Engineer: A lysine sits in a helix of our target, the bacterial large ribosomal subunit protein uL18, among valines and other charged residues. The binder is a nanobody, numbered sequentially along its chain.

The target sequence is MKTKKEMIKKRKARIRARLTGTSARPRLAVYRSNTMLLAQIIDDERGETIVSQRSTEGKNTVAAQKLGVRIAKAAKEKRISHVVFDRGGNRYHGVIKVLADAAREGGLQF

The starting nanobody is QVQLQESGGGLVQPGGSLRLSCAASGSIISSYTMGWYRQAPGKQRELVAAILTNGRTDYADSVKGRFTISRDNAKNTVYLQMNSLKPEDTAVYYCTAGDDYSEKSYWGQGTQVTVSS

The two are predicted to dock like this:
């Protein structure tokens, strides 16, 4: 019978894995602040941010389109084509959808 | 280099309509994310409507259902149809063209829209 400590550790790892990317399929994380958008590609297995791109002119649809194109280009330069999308609690519509669609059109698969 | 010229602004009564035009030269607009921004006195410039390179459109919540962005690639022109105009829509309206692969955006000189009794 597994100890209570071992069961808690296993549950924490399972929960983290649902939101965690791997080195082969890193996590595309999107954050929305009051003033800007941030997109990052994160290798959760190594604890490393591989790519980080920030919007330069606000957080509207135009900014999201540009950011999606830029994150996809940066990912390609790092030879990353497959990601797990983490919308960070944002709804999948509006600027988040525009960012995601632009990233897909730029070659990222998720 | 893209040059943008807005037209169609003016004075209109509440509830009226205007159509803004943005004629582009120097490049083909289908290669750009096109947008309409507005700036009222004392306020920050805000995106009103956008038409993306793939043809999808988006609008500010304050104008949804009243404003329509469209483009005519043959005329290299973007339009903003503005219906049910309110005094709150009073602003200078700017056409923009954004290259998705660069930080650079091109701006027109703006056209005044005034909604008043």
């Amino acid at each position: 019978m597994k100890t209570k400590k071992e069961m808690i550790k296993k549950r924490k790892a399972r929960i983290r894995a649902r939101l965690t990317g791997t080195s082969a399929r890193p996590r595309l994380a999107v954050y929305r602040s009051n003033t800007m958008l941030l997109a990052q590609i994160i290798d959760d297995e190594r604890g490393e941010t591989i790519v980080s791109q920030r919007s330069t002119e606000g957080k509207n649809t135009v900014a999201a389109q540009k950011l999606g194109v830029r994150i996809a280009k940066a990912a390609k330069e790092k030879r990353i084509s497959h990601v797990v999308f983490d919308r960070g609690g944002n709804r999948y519509h509006g600027v988040i959808k525009v960012l995601a669609d632009a990233a897909r059109e730029g070659g990222l698969q998720f | 280099q893209v040059q943008l010229q807005e037209s169609g602004g003016g004075l209109v009564q509440p509830g009226g309509s205007l159509r803004l035009s943005c004629a582009a030269s120097g490049s083909i607009i289908s290669s750009y994310t096109m947008g309409w921004y507005r700036q009222a006195p004392g306020k920050q410039r805000e995106l009103v409507a956008a038409i993306l390179t793939n043809g999808r459109t988006d609008y500010a919540d304050s104008v949804k259902g009243r404003f329509t962005i469209s483009r005519d690639n043959a005329k290299n022109t973007v339009y903003l149809q503005m219906n049910s105009l309110k005094p709150e829509d009073t602003a200078v309206y700017y056409c923009t063209a954004g290259d998705d692969y660069s930080e650079k955006s091109y701006w027109g000189q703006g056209t005044q829209v005034t909604v008043s009794s």

Analyst: That nanobody has no reliable modeled pose. All structures and binding effects here are computed, not measured.

Engineer: What does S105Y do in the binder's CDR3?

Analyst: It scores below the start. Neither version settles on the target, so no contact explains why.

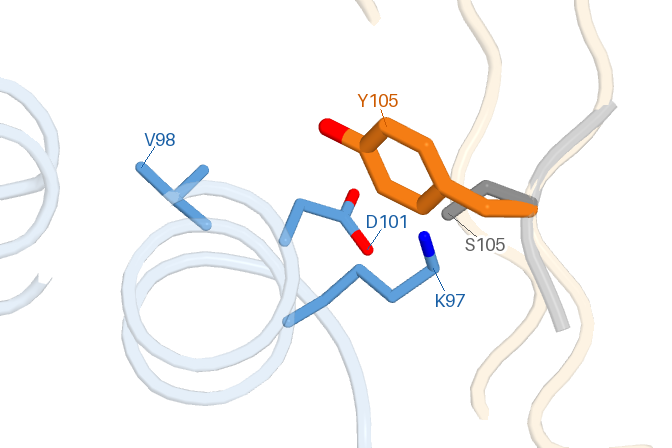
An overlay shows S105Y near target Lys97, Val98 and Asp101, with the old side chain gray, the new orange and the target blue. In every panel, a dashed line is a polar contact in that particular model; the description keeps to bonds found in a majority of the models.

Engineer: And N54F in CDR2, with D99G in CDR3?

Analyst: Predicted binding is reduced. The placement stays uncertain, and the two effects cannot be separated.

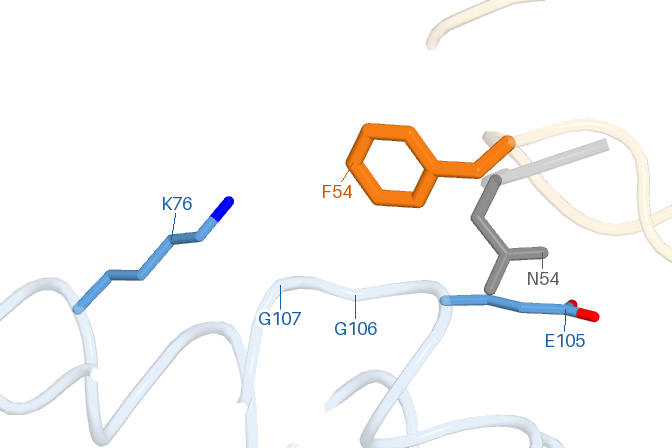
An overlay shows N54F near target Lys76, Glu105, Gly106 and Gly107.

Engineer: What about R56V in CDR2?

Analyst: It is predicted to destabilize the complex. It removes a positive charge, but there is no dependable interface to interpret.

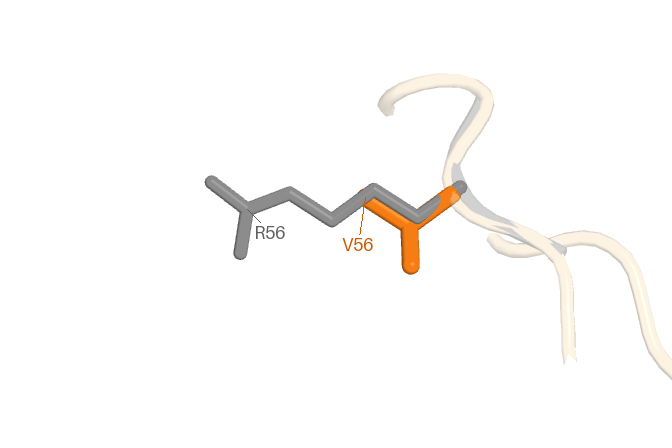
An overlay shows R56V, with no target residue close enough to draw.

Engineer: And L52R, in the same loop?

Analyst: This variant also scores below the start, again without a trustworthy pose. The start remains the parent sequence.

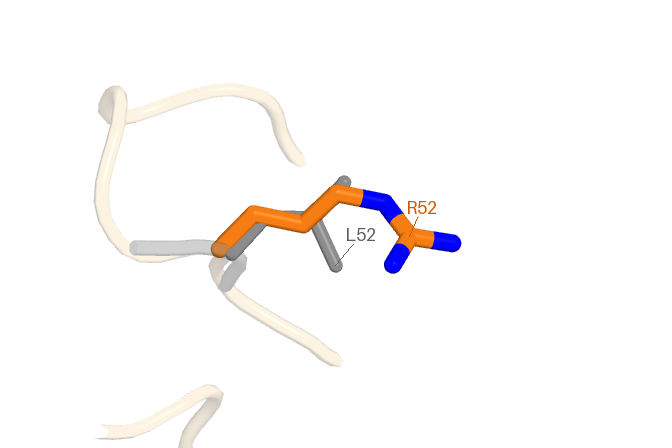
An overlay shows L52R, with no target residue close enough to draw.

Engineer: How does G98D in CDR3 fare?

Analyst: Predicted binding is greatly improved, and a credible pose appears. Where glycine offers no side chain, binder Asp98 rests against target Val62 and Lys66 and forms a salt bridge with the lysine. That charge pair probably anchors the loop. This becomes the parent sequence.

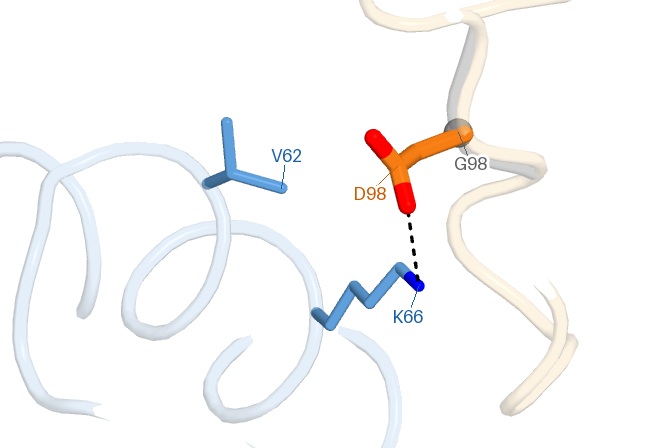
G98D is shown with target Val62 and Lys66.

Engineer: Suppose we add L52E, plus S102T in CDR3?

Analyst: The pair is predicted to destabilize the complex severely, leaving no clear pose. In the parent, binder Leu52 lies against target Gln65 and Val98, and Ser102 has a backbone-mediated hydrogen bond to target Lys66. A charge beside valine may be costly, though threonine could contribute too.

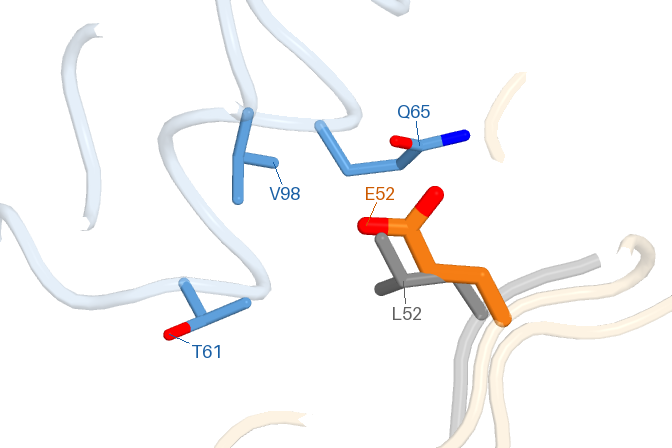
An overlay shows L52E with target Thr61, Gln65 and Val98.

Engineer: What about L52F with E103D in CDR3?

Analyst: Predicted binding is improved, and both changes carry forward. Binder Phe52 keeps leucine's contacts and also reaches target Thr61, plausibly by covering more surface. Binder Asp103 touches target Thr56, as glutamate does, and adds a salt bridge to Arg70. The binder's Thr33 also meets target Val62. Neither change can claim the gain alone.

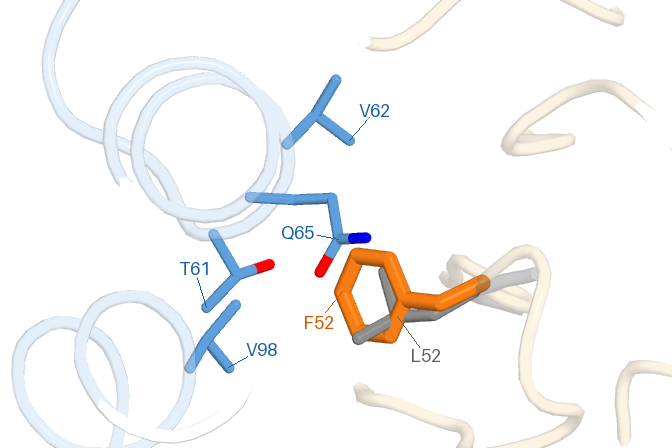
L52F is shown with target Thr61, Val62, Gln65 and Val98.

Engineer: What follows from D103F?

Analyst: It scores below the parent sequence. The ring lies against target Thr56 and Arg70 but cannot make aspartate's salt bridge.

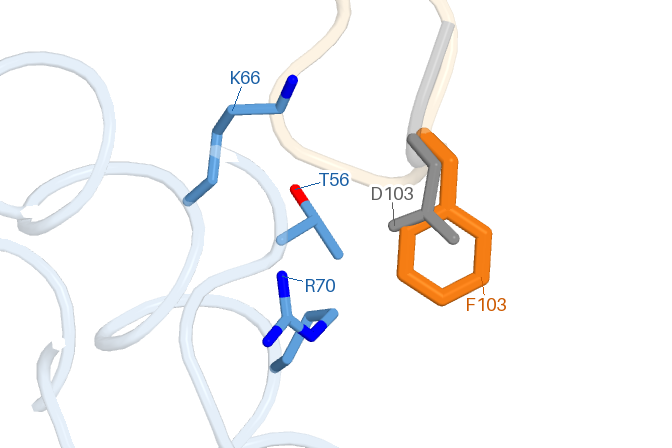
D103F is shown with target Thr56, Lys66 and Arg70.

Engineer: And D103S?

Analyst: Predicted binding is essentially unchanged, and the parent keeps aspartate. Serine still touches target Thr56 but also lacks the bridge to Arg70. The bridge therefore looks dispensable, and phenylalanine's penalty more likely reflects its bulk or nonpolar character.

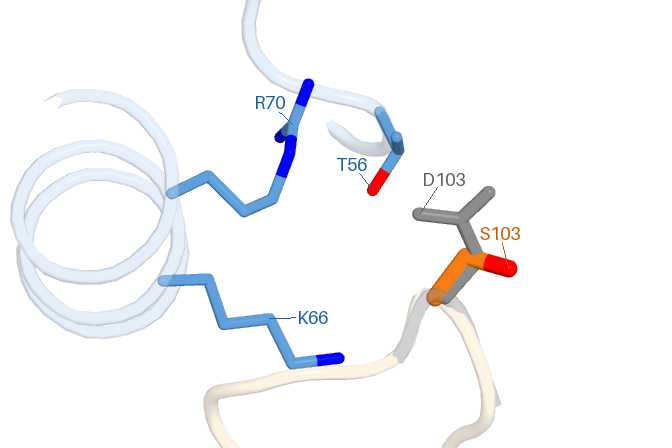
D103S is shown with target Thr56, Lys66 and Arg70.

Engineer: How about F52W with R56N?

Analyst: Predicted binding is sharply reduced, and the pose becomes unreliable. Tryptophan may be too large for binder Phe52's place against target Thr61, Gln65 and Val98. Asparagine cannot replace binder Arg56's salt bridge to target Asp101. Either could be responsible.

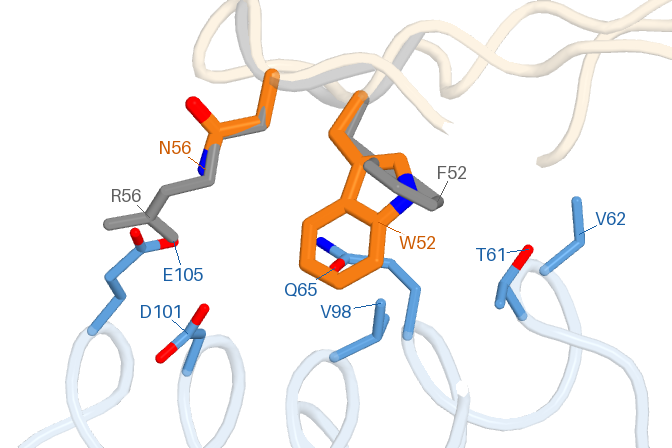
An overlay shows F52W and R56N with target Thr61, Gln65, Val98 and Asp101.

Engineer: What does D100W do in CDR3?

Analyst: It scores far below the parent sequence. Tryptophan keeps contact with target Gln65 and Val69 and reaches Glu105, but loses aspartate's hydrogen bond to Gln65. Binder Thr33 and Ser105 gain hydrogen bonds, while Thr33, Tyr37 and Asp103 lose their respective contacts with target Val62, Asn60 and Thr56. The large ring seems to shift the whole interface.

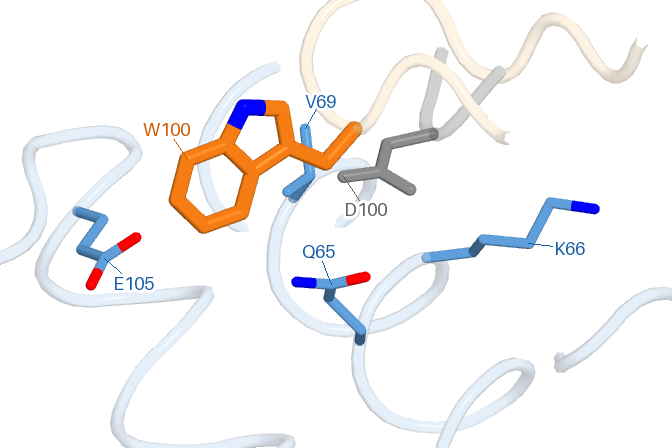
D100W is shown with target Gln65, Lys66, Val69 and Glu105.

Engineer: And N54S together with D99H?

Analyst: They are predicted to stabilize the complex, giving a new parent sequence. Binder Ser54 keeps asparagine's hydrogen bond to target Glu105 with less packing, and His99, like aspartate, only grazes target Lys66. The gains appear elsewhere: binder Asp100 and Tyr101 engage target Arg70, and binder Arg56 hydrogen-bonds to Gln65 while trading its Asp101 salt bridge for one with Glu105. The loops may settle better, through either change.

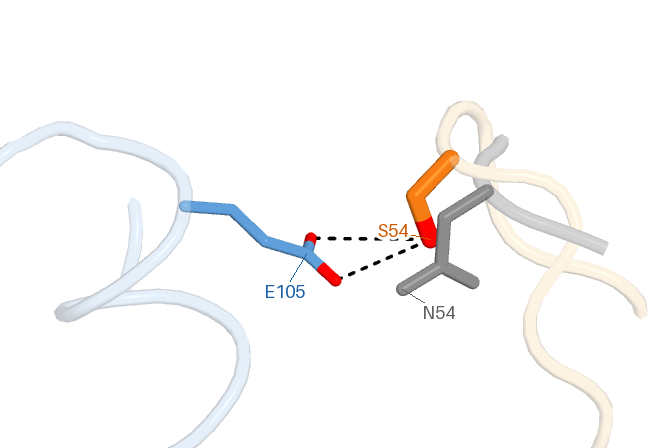
N54S is shown with target Glu105.

Engineer: What happens with D98M and D103P?

Analyst: Predicted binding is heavily reduced, with no convincing pose. The binder gives up the carboxylates that pair with target Lys66 and Arg70, along with Asp103's hydrogen bond to target Thr56. Since serine is tolerated at 103, I suspect the lost Lys66 bridge or proline's backbone constraint.

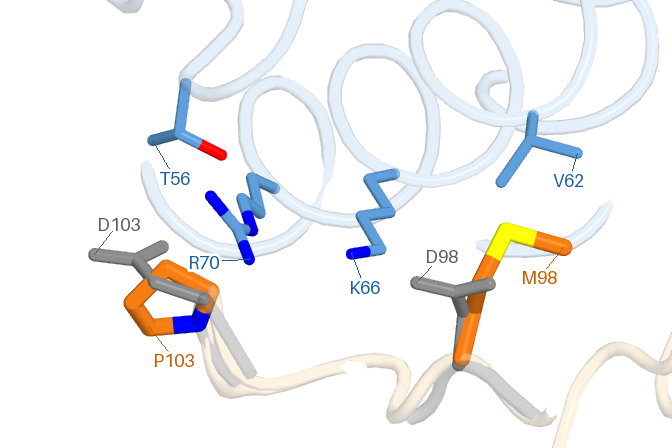
An overlay shows D98M and D103P with target Thr56, Val62, Lys66 and Arg70.

Engineer: What about R56Y?

Analyst: It is predicted to destabilize the complex strongly. Arginine bonds to target Gln65 and pairs with Glu105 beside Asp101, whereas tyrosine lies against target Lys97 and Val98. Binder Phe52 gains target Val62, but Ser54 loses its bond to Glu105, and the Asp100 and Tyr101 contacts with Arg70 disappear. This acidic patch apparently prefers a positive partner.

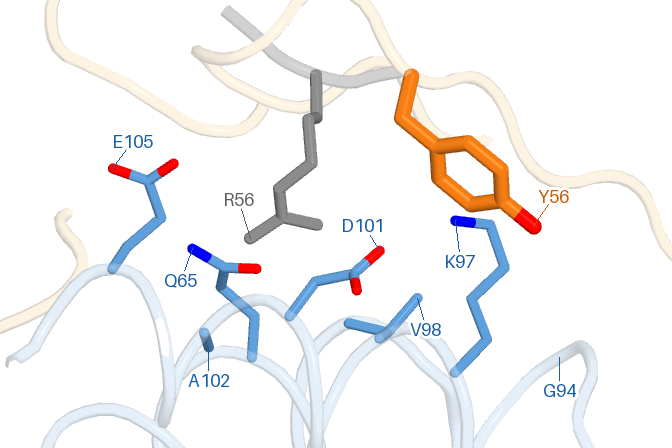
R56Y is shown with target Gln65, Lys97, Val98, Asp101 and Glu105.

Engineer: And R56K, with K104Q in CDR3?

Analyst: Predicted binding is about the same, so the parent sequence stands. Binder Lys56 loses the Gln65 bond but forms salt bridges with both target Asp101 and Glu105, suggesting that charge matters more than arginine's shape. Binder position 104 goes from no lasting contact to brushing target Lys66.

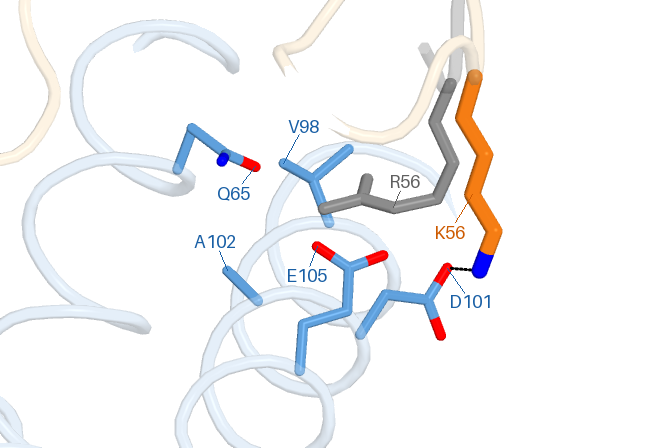
R56K is shown with target Gln65, Asp101 and Glu105.

Engineer: How do F52Q and D98Y fare?

Analyst: They score far below the parent sequence, and no firm pose remains. The binder loses both its ring against target Thr61, Gln65 and Val98 and its charge pair with Lys66. Their shares of the damage are unknown.

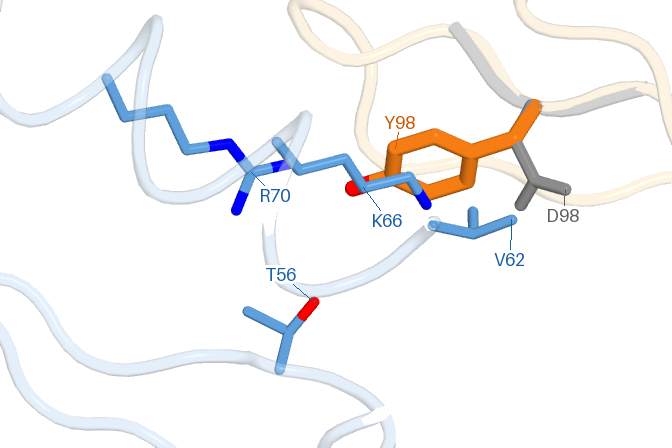
An overlay shows D98Y with target Thr56, Val62, Lys66 and Arg70.

Engineer: What about D98N with Y101V in CDR3?

Analyst: Predicted binding is reduced. Binder Asn98 still touches target Val62 and Lys66, with a hydrogen bond replacing the salt bridge. Binder Tyr101 spans target Val69, Arg70 and Lys73, while valine scarcely reaches Val69. Binder Arg56 loses its bond to Gln65, and Asp100 and Ser102 their backbone-mediated bonds to Arg70. Lost charge, lost coverage or both could explain it.

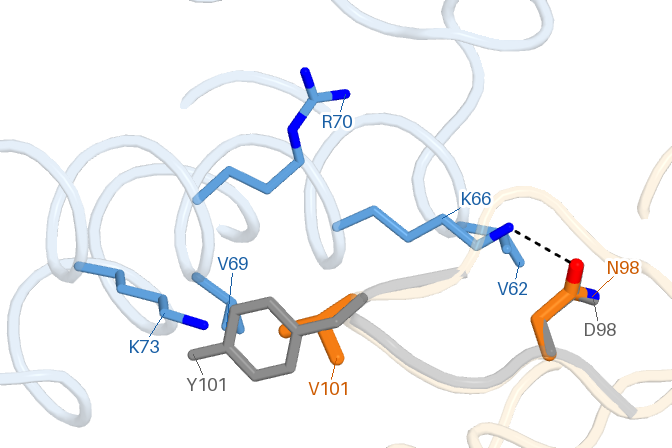
D98N and Y101V are shown with target Val62, Lys66, Val69, Arg70 and Lys73.

Engineer: And F52S with Y101G?

Analyst: The pair is predicted to destabilize the complex greatly, and the pose is no longer dependable. Two binder rings vanish, one from the patch around target Val98 and one from that around Val69. The replacements are probably too small to cover them, though neither is tested alone.

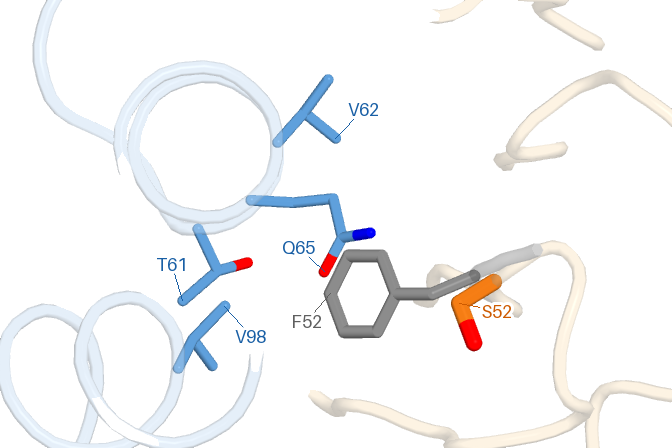
An overlay shows F52S with target Thr61, Val62, Gln65 and Val98.

Engineer: Which design comes out best overall?

Analyst: The one carrying L52F, N54S, G98D, D99H and E103D. It scores far above the start and has a confidently modeled interface.

Its sequence is QVQLQESGGGLVQPGGSLRLSCAASGSIISSYTMGWYRQAPGKQRELVAAIFTSGRTDYADSVKGRFTISRDNAKNTVYLQMNSLKPEDTAVYYCTADHDYSDKSYWGQGTQVTVSS

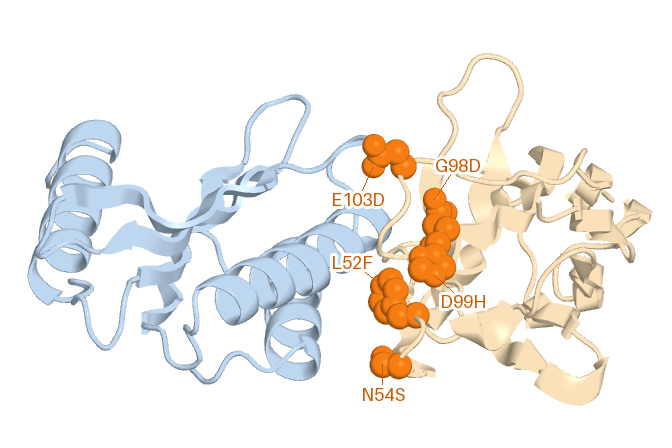
The whole complex shows the target in pale blue, the binder in pale orange and the changed side chains as orange spheres.

Engineer: So what does this target want from a binder?

Analyst: The predictions favor aspartate at binder position 98, facing target Lys66, and a positive side chain at 56, facing target Asp101 and Glu105. They favor a hydrophobic residue such as phenylalanine at 52, against target Val98, and tyrosine at 101, across target Val69, Arg70 and Lys73, although that evidence comes mostly from paired changes.

Small polar residues suit the other binder positions: serine at 54 for target Glu105, aspartate at 100 for Gln65, and aspartate or serine at 103 beside Thr56. The binder's framework residues Tyr37 and Leu47 add support at target Asn60. The predictions argue against bulky rings at binder positions 56, 100 and 103 and, less certainly, against polar or oversized residues at 52 and removing the charge at 98.